The target is a winged helix family transcriptional regulator from Lachnospiraceae.

Target sequence: MGKMLVISFKDDNDEKVFHEVVNLLEQYEFQDMKEIKYQPVLTFDNFVVDPQELSVKKDGRLLDFNYREFSLLYLLASHKGMVFKYDYLYEILWGDHYIQETNSNITSLVSGVRTMIEKDTKHPRYILTVRGIGYRFNASYSEST

Starting antibody Fv, numbered sequentially along each chain: VH: QVQLQESGPGLVKPSETLSLTCTVSGFSGRGGLWHWVRQAPGKGLEWLGVINSFGALLYNTPFTSRLTISVDTSKNQFSLKLSSVTAADTAVYYCARIIVDALVHWGQGTLVTVSS VL: EIVLTQSPDFQSVTPKEKVTITCRASQSVSSYLHWYQQKPDQSPKLLIKHASTLQSGIPSRFSGSGSGTDFTLTINSLEAEDAATYYCQQSKSDPWTFGQGTKLEIK

Co-folded model of the target and the binder:
């Protein structure tokens, strides 16, 4: 009969302890030892964001998200209230140096995601614009039913 | 200059797990998009998957049950594990980094042979 | 998934001549098509990105064209060092895919 141990390390301050545990365990032959980042499923009123399946479902129906669209949504939604600037978003999602002309790439990506998840894209409830700076996910939204 | 280097065992027994590490140097950006690509001897290139700096993953469909890609930003490393290997998994394995959807930086590649 | 079909699979070419390699996609990839060169025992090297943009450090004898489903890599005056296998790759749709490759040899 096999056993499984799952330990979650949620804080960068725990990184030293994590590596010490891993080093200890490497002395033994385990059948299956995996390191998995903690990435919870995020649930909102009418949609679910699942990082394990790389899926977004709205009212139970799978939405047609590609990898970059999913990455944007999950980044924002997992850090509710945090403002993500244009330069940070571009460099993380495209892997290239930011220039002001690349703002249109970000605004187009956000517009595409809003079309899929917002009830009214002119009055978005989830992905909020911070004028002249970037975007954030609504900090209070997950409190709704 | 961004440089990528693959490391890991060159010989793996059937049914075991292939494990590789890509070490990144010269990268000073906020995060990267890190890919694994393989090439069986005499064959073409096969895309395996991608991970970004916050852990969002996408695997090529045939590998979803066997492939694990992970990133360790504190060591500037990302890794590949492929479970339950067979002779069909014998290949040169490359790690690579994109810039705007193009695979610009490639490691030297490491041959992994699956053999009894 | 999008299948990329290259033509020809193999070509033997005289130095200084023009070489054309084609890549056909099973459905539109817009301009999200890239070309790589791979010499024996080496990693792939990016030549052309987004159908027609020459990567920094690549000789100007290489050029790319096309959009949608039909793409072409051109080498306008073949050098001996251009003997290699050439791959196209699309980044429009997940999963990313490569063509089967075109091997060029020098006569």
């Amino acid at each position: 009969m096999g056993k499984m141990l799952v330990i979650s390390f949620k804080d960068d301050n725990d990184e030293k302890v994590f590596h010490e545990v891993v080093n200890l365990l490497e002395q033994y032959e385990f059948q299956d030892m995996k390191e998995i980042k903690y990435q919870p499923v995020l649930t909102f009123d009418n949609f679910v964001v699942d990082p394990q399946e790389l899926s977004v479902k709205k009212d139970g129906r799978l939405l047609d998200f590609n990898y970059r669209e999913f990455s944007l949504l999950y980044l924002l939604a997992s850090h509710k209230g945090m403002v993500f600037k244009y330069d940070y978003l571009y460099e993380i999602l495209w892997g290239d140096h930011y220039i002001q002309e690349t703002n249109s790439n970000i605004t187009s990506l956000v517009s595409g995601v809003r079309t899929m998840i917002e009830k009214d894209t002119k009055h978005p409830r989830y992905i909020l614009t911070v004028r002249g700076i970037g975007y954030r996910f609504n900090a209070s939204y997950s409190e709704s039913t | 200059q961004v440089q990528l280097q693959e490391s890991g065992p060159g010989l793996v027994k059937p049914s075991e797990t292939l494990s590789l590490t890509c070490t990144v140097s010269g990268f000073s950006g906020r995060g990267g998009l890190w890919h694994w690509v393989r090439q069986a001897p005499g064959k073409g290139l096969e895309w395996l998957g991608v991970i970004n700096s916050f852990g969002a993953l996408l695997y090529n469909t045939p590998f979803t049950s066997r492939l694990t890609i992970s990133v360790d930003t504190s060591k500037n490393q990302f890794s590949l594990k492929l479970s339950s290997v067979t002779a069909a998994d014998t290949a040169v394995y490359y790690c690579a980094r994109i810039i705007v959807d193009a695979l610009v930086h490639w490691g030297q590649g490491t041959l992994v042979t699956v053999s009894s | 998934e999008i299948v990329l079909t290259q033509s020809p699979d193999f070509q033997s070419v005289t130095p200084k001549e023009k070489v054309t390699i084609t890549c056909r996609a099973s459905q539109s990839v817009s301009s999200y098509l890239h070309w790589y060169q791979q010499k024996p025992d080496q990693s792939p090297k990016l030549l052309i990105k987004h159908a027609s943009t020459l990567q920094s450090g690549i000789p100007s004898r290489f050029s790319g064209s096309g959009s949608g489903t039909d793409f072409t890599l051109t080498i306008n005056s073949l050098e001996a060092e251009d003997a290699a296998t050439y791959y196209c790759q699309q980044s429009k749709s997940d999963p990313w895919t490569f063509g089967q490759g075109t091997k060029l040899e020098i006569k």

All structures and binding outcomes here come from computation, not measurement.

Suppose heavy-chain leucine 33, which rests against the target's Tyr67 and Trp94, is mutated to threonine. What happens to binding?

Prediction: Probably little change, so the starting design remains the incumbent, the best so far. Thr33 only grazes target Tyr67, Ile92 and Leu93, while heavy-chain Asn52 gains a hydrogen bond to Tyr67. That bond may offset the packing lost with a smaller, more polar side chain.

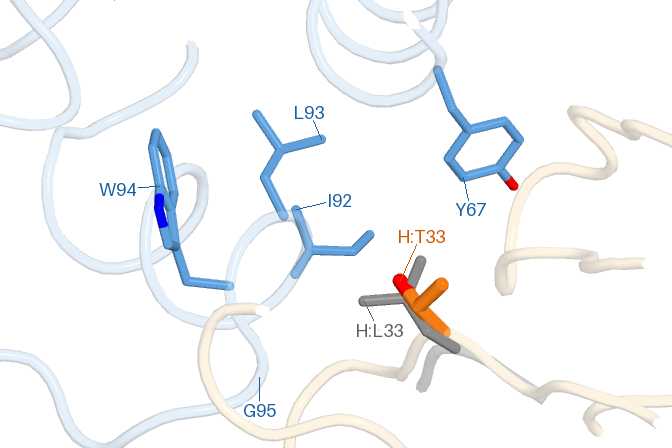
Heavy-chain leucine 33 (gray) to threonine (orange), with target residues including Tyr67, Leu93 and Trp94 in blue. Each close-up shows one of several predicted models, with close polar atoms joined by dashes; some don't hold up in repeat predictions, and the text doesn't count them.

What is the expected outcome of mutating heavy-chain phenylalanine 54 to leucine and light-chain lysine 92 to tyrosine? Phe54 lies against target Ser71, Leu75 and Ile92, and its backbone hydrogen-bonds to Gln39. Lys92 has no lasting contact with the target.

Prediction: Probably unchanged binding, and the incumbent stays. Leu54 loses the Ser71 contact but keeps the rest, suggesting that another hydrophobic side chain can do much of the ring's work. Light-chain Tyr92 also fails to engage the target, while heavy-chain Asn52 adds packing and a hydrogen bond with target Tyr67.

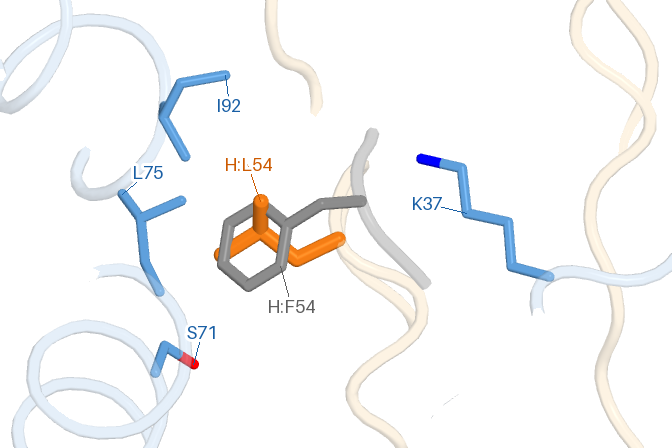
Heavy-chain phenylalanine 54 to leucine, with target Lys37, Ser71, Leu75 and Ile92.

Heavy-chain Asn52 hydrogen-bonds to target Ser71 and, through its backbone, to Tyr67. Evaluate asparagine 52 to serine: better binder, worse binder, or equivalent?

Prediction: A worse binder, so the mutation is dropped. This design cannot be placed reliably on the target, leaving its contacts unknown. Serine is also polar, but may be too short to reach Ser71.

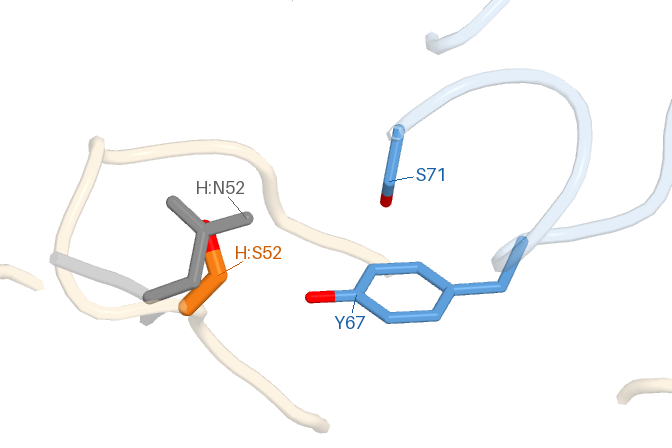
Heavy-chain asparagine 52 to serine, with target Tyr67 and Ser71.

Return to heavy-chain Leu33, against target Tyr67 and Trp94. Rate leucine 33 to isoleucine: does it help, hurt, or make no difference?

Prediction: It helps greatly, and this design becomes the incumbent. Ile33 nestles against target Leu93 and Trp94, and heavy-chain Phe54 now reaches Leu93 too. Isoleucine is as large as leucine but branches nearer the backbone, which may fit this surface better. Threonine shares that branching without the benefit, so hydrophobic bulk probably matters alongside shape.

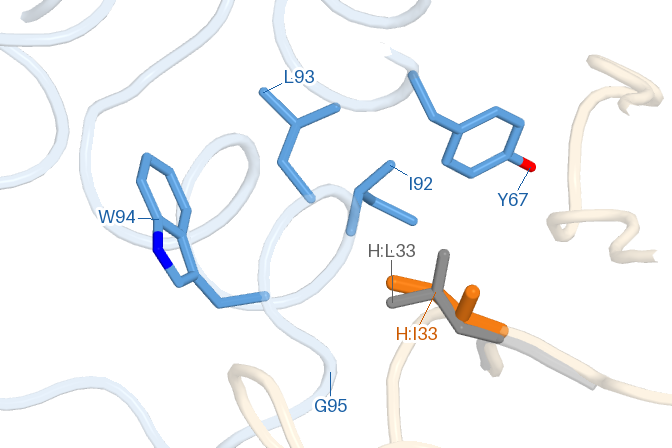
Heavy-chain leucine 33 to isoleucine, with target Tyr67, Leu93 and Trp94.

Heavy-chain Arg30 forms salt bridges with target Asp87 and Glu91 and leans on Tyr88 and Glu91. Does mutating arginine 30 to serine make a better binder?

Prediction: No, a worse one, and Arg30 stays. Ser30 merely brushes target Tyr88 and Ile92, and a backbone hydrogen bond to target Gln39 shifts from heavy-chain Gly55 to Phe54. The likely cost is the salt bridges, since serine has neither the charge nor the reach for this acidic patch.

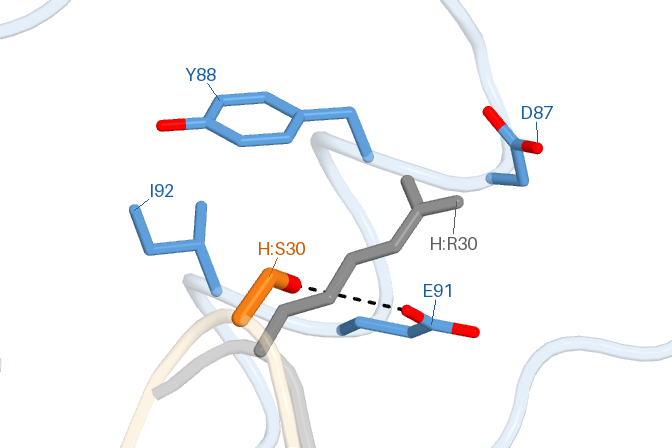
Heavy-chain arginine 30 to serine, with target Asp87, Tyr88, Glu91 and Ile92.

Heavy-chain Val50 touches target Tyr67, while light-chain Asp94 hydrogen-bonds to that tyrosine's backbone and sits against target Asn66. Does mutating valine 50 to isoleucine together with aspartate 94 to phenylalanine weaken the interaction?

Prediction: Yes, severely, and neither mutation is kept. No dependable model of the complex emerges. Phenylalanine's side chain cannot replace the hydrogen bond, and both larger residues could crowd Tyr67, but this design cannot tell us which is responsible.

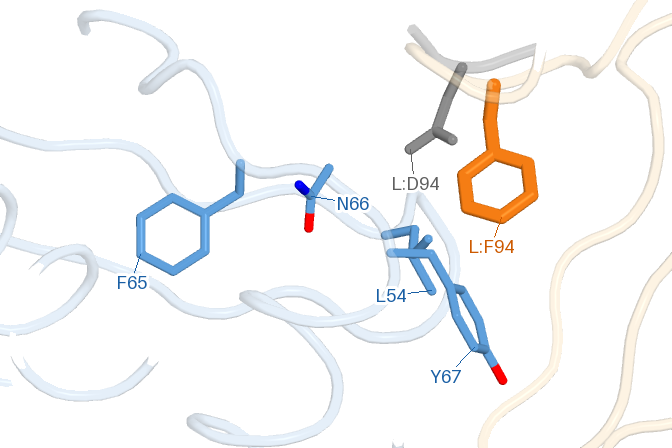
Light-chain aspartate 94 to phenylalanine, with target Leu54, Phe65, Asn66 and Tyr67.

Heavy-chain Ala56 touches target Tyr67 and hydrogen-bonds to it through its own backbone. Suppose we mutate alanine 56 to leucine. What happens to binding?

Prediction: It likely improves a great deal, making this the incumbent. Leu56 keeps the backbone bond and extends to target Pro51, Phe70, Ser71 and Tyr74. Elsewhere, heavy-chain Arg30 adds packing with target Asp87, and heavy-chain Phe54 loses touch with target Leu93. Leucine appears to fill a largely hydrophobic pocket beyond alanine's reach, shielding it from water.

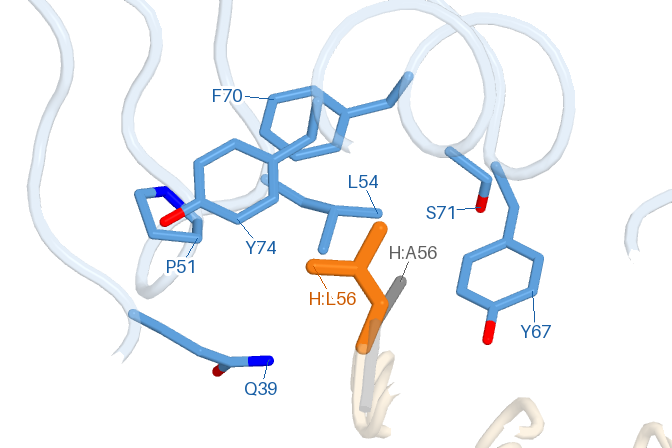
Heavy-chain alanine 56 to leucine, with target Pro51, Tyr67, Phe70, Ser71 and Tyr74.

Heavy-chain Leu57 only skims target Leu54 and Tyr67, and heavy-chain Ile98 hardly meets target Gly95. What is the expected outcome of leucine 57 to alanine combined with isoleucine 98 to glutamate?

Prediction: Probably improved binding, and both mutations join the incumbent. Ala57 remains marginal, whereas Glu98 forms a salt bridge with target Arg68. Heavy-chain Ile33 gains contact with target Gly95, and heavy-chain Val100 loses a backbone hydrogen bond to Arg68. The new charge pair is a plausible explanation, though neither mutation is tested alone.

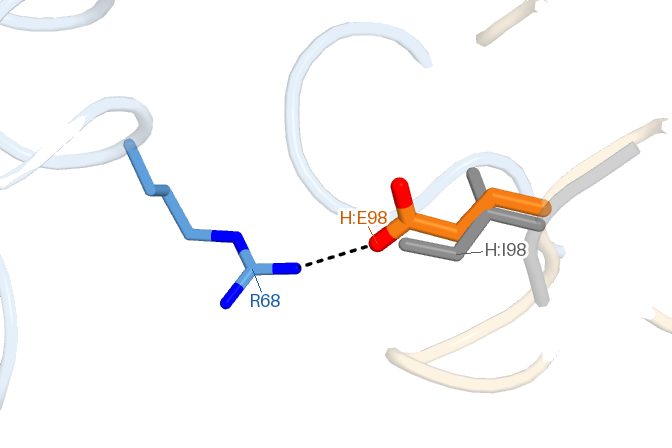
Heavy-chain isoleucine 98 to glutamate, with target Arg68.

Light-chain Asp94 still hydrogen-bonds to the backbone of target Tyr67. Evaluate aspartate 94 to glutamate: better, worse, or equivalent?

Prediction: Equivalent, so the incumbent stands. Glu94 lies against Tyr67 without making that bond. The longer acid may be trading one modest contact for another.

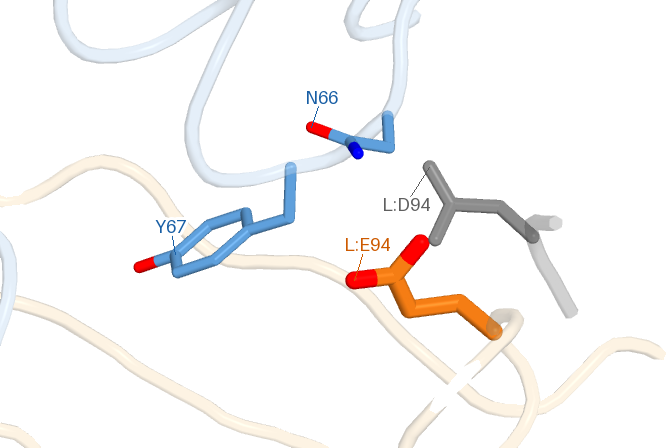
Light-chain aspartate 94 to glutamate, with target Asn66 and Tyr67.

Heavy-chain Leu56 now contacts target Pro51, Leu54, Phe70, Ser71 and Tyr74, besides its backbone bond to Tyr67. Heavy-chain Val100 rests on target Trp94 and Asp96 and shares a backbone-to-backbone hydrogen bond with Trp94. Rate leucine 56 to alanine plus valine 100 to phenylalanine: helpful, harmful, or neutral?

Prediction: Very harmful, and both are discarded. Ala56 retains only its backbone bond. Phe100 keeps its bond and packing with Trp94 but exchanges Asp96 for target Asn105. Given the earlier gain from Leu56 alone, emptying its pocket probably explains much of the loss, although Phe100 may contribute.

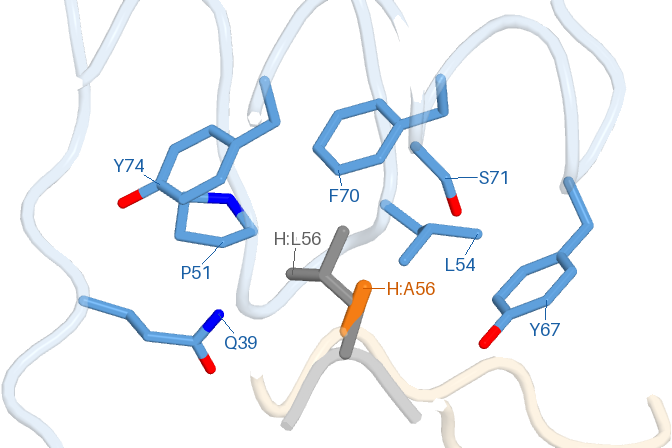
Heavy-chain leucine 56 to alanine, with target Pro51, Leu54, Phe70, Ser71 and Tyr74.

Heavy-chain Asp101 makes a salt bridge with target Arg68. Does mutating aspartate 101 to glutamine give a better binder?

Prediction: No, it is about the same, and Asp101 is retained. Gln101 hydrogen-bonds to Arg68 and lies alongside it. A neutral polar partner may suffice because heavy-chain Glu98 already supplies a negative charge.

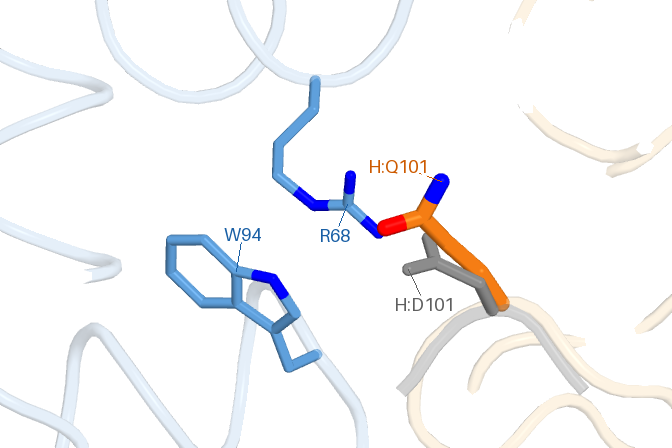
Heavy-chain aspartate 101 to glutamine, with target Arg68 and Trp94.

The backbone of heavy-chain Gly55 hydrogen-bonds to target Gln39, and heavy-chain Ile99 touches target Asp96. Does combining glycine 55 to alanine with isoleucine 99 to threonine weaken the interaction?

Prediction: No, it is essentially unaffected, and the incumbent holds. Ala55 preserves the backbone bond, and Thr99 meets target Gly95 as well as Asp96. The pair is probably tolerated because neither contact depends on the original side chain.

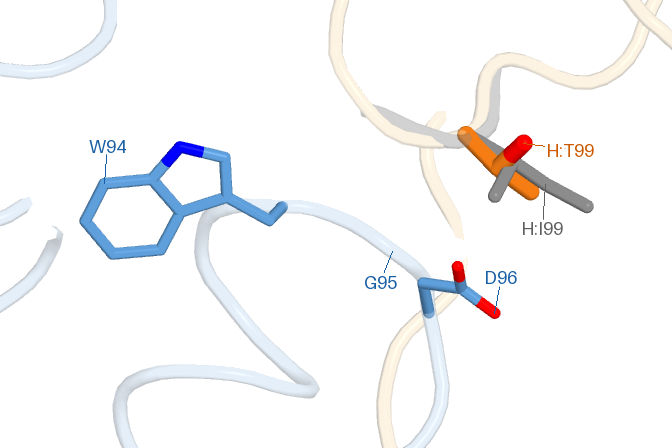
Heavy-chain isoleucine 99 to threonine, with target Trp94, Gly95 and Asp96.

Suppose heavy-chain serine 53, whose backbone hydrogen-bonds to target Lys37, is mutated to glycine. How does binding respond?

Prediction: It probably changes very little, so Ser53 stays. Gly53 loses the bond and makes only glancing contact with target Ile92. The contacts do not explain why this costs so little.

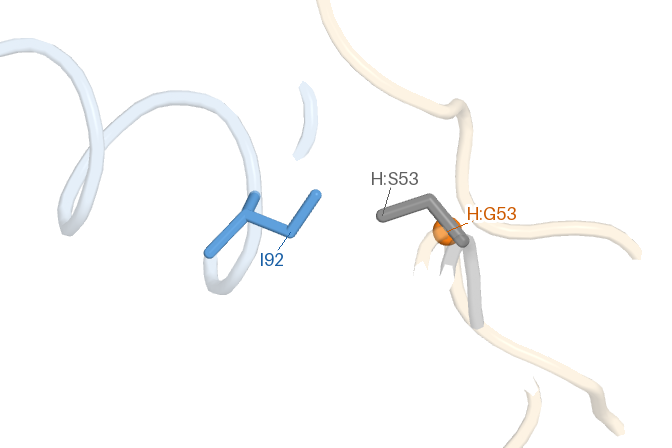
Heavy-chain serine 53 to glycine, with target Ile92.

What is the expected outcome of mutating heavy-chain isoleucine 99, which sits against target Asp96, to valine?

Prediction: Probably unchanged binding, and the mutation is not carried forward. Val99 makes the same contact, suggesting that isoleucine's extra carbon adds little here.

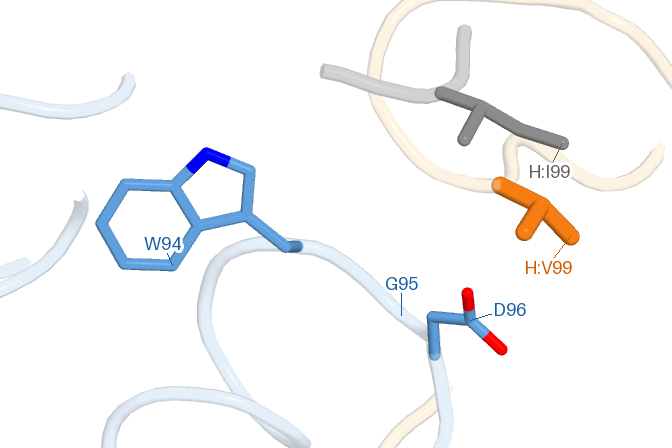
Heavy-chain isoleucine 99 to valine, with target Trp94, Gly95 and Asp96.

The best design overall carries four heavy-chain mutations: leucine 33 to isoleucine, alanine 56 to leucine, leucine 57 to alanine and isoleucine 98 to glutamate. It is predicted to bind far better than the start, and its interface is modelled with confidence.

Final sequence: VH: QVQLQESGPGLVKPSETLSLTCTVSGFSGRGGIWHWVRQAPGKGLEWLGVINSFGLALYNTPFTSRLTISVDTSKNQFSLKLSSVTAADTAVYYCAREIVDALVHWGQGTLVTVSS VL: EIVLTQSPDFQSVTPKEKVTITCRASQSVSSYLHWYQQKPDQSPKLLIKHASTLQSGIPSRFSGSGSGTDFTLTINSLEAEDAATYYCQQSKSDPWTFGQGTKLEIK

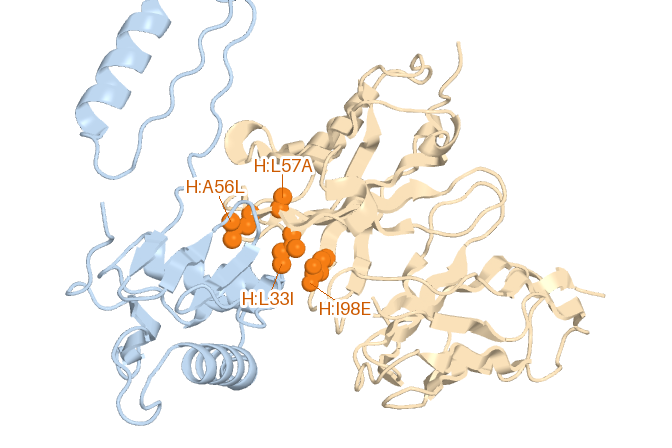
The final complex, with the target in pale blue, the binder in pale orange and side chains that differ from the start as orange spheres.

What, then, does this target want from a binder? The predictions most favor well-fitted hydrophobic side chains at two heavy-chain positions: isoleucine at 33, against target Trp94 and Gly95, and leucine at 56, among target Pro51, Leu54, Phe70, Ser71 and Tyr74. Around them, heavy-chain Val50 and Leu58 cover target Tyr67, and heavy-chain position 54 covers target Leu75 and Ile92 with either phenylalanine or leucine.

Among polar heavy-chain residues, the predictions favor Arg30 facing target Asp87 and Glu91, and Asn52 bonding to target Tyr67 and Ser71. They also favor Glu98 opposite target Arg68, at least in the company of heavy-chain Ala57. Heavy-chain positions 53, 55, 99 and 101 tolerate the modest changes tried, and light-chain position 94 accepts either acid.

The predictions argue against serine at heavy-chain position 30 or 52, against alanine at heavy-chain position 56, and against pairing heavy-chain Ile50 with light-chain Phe94, where the space around target Tyr67 may already be full.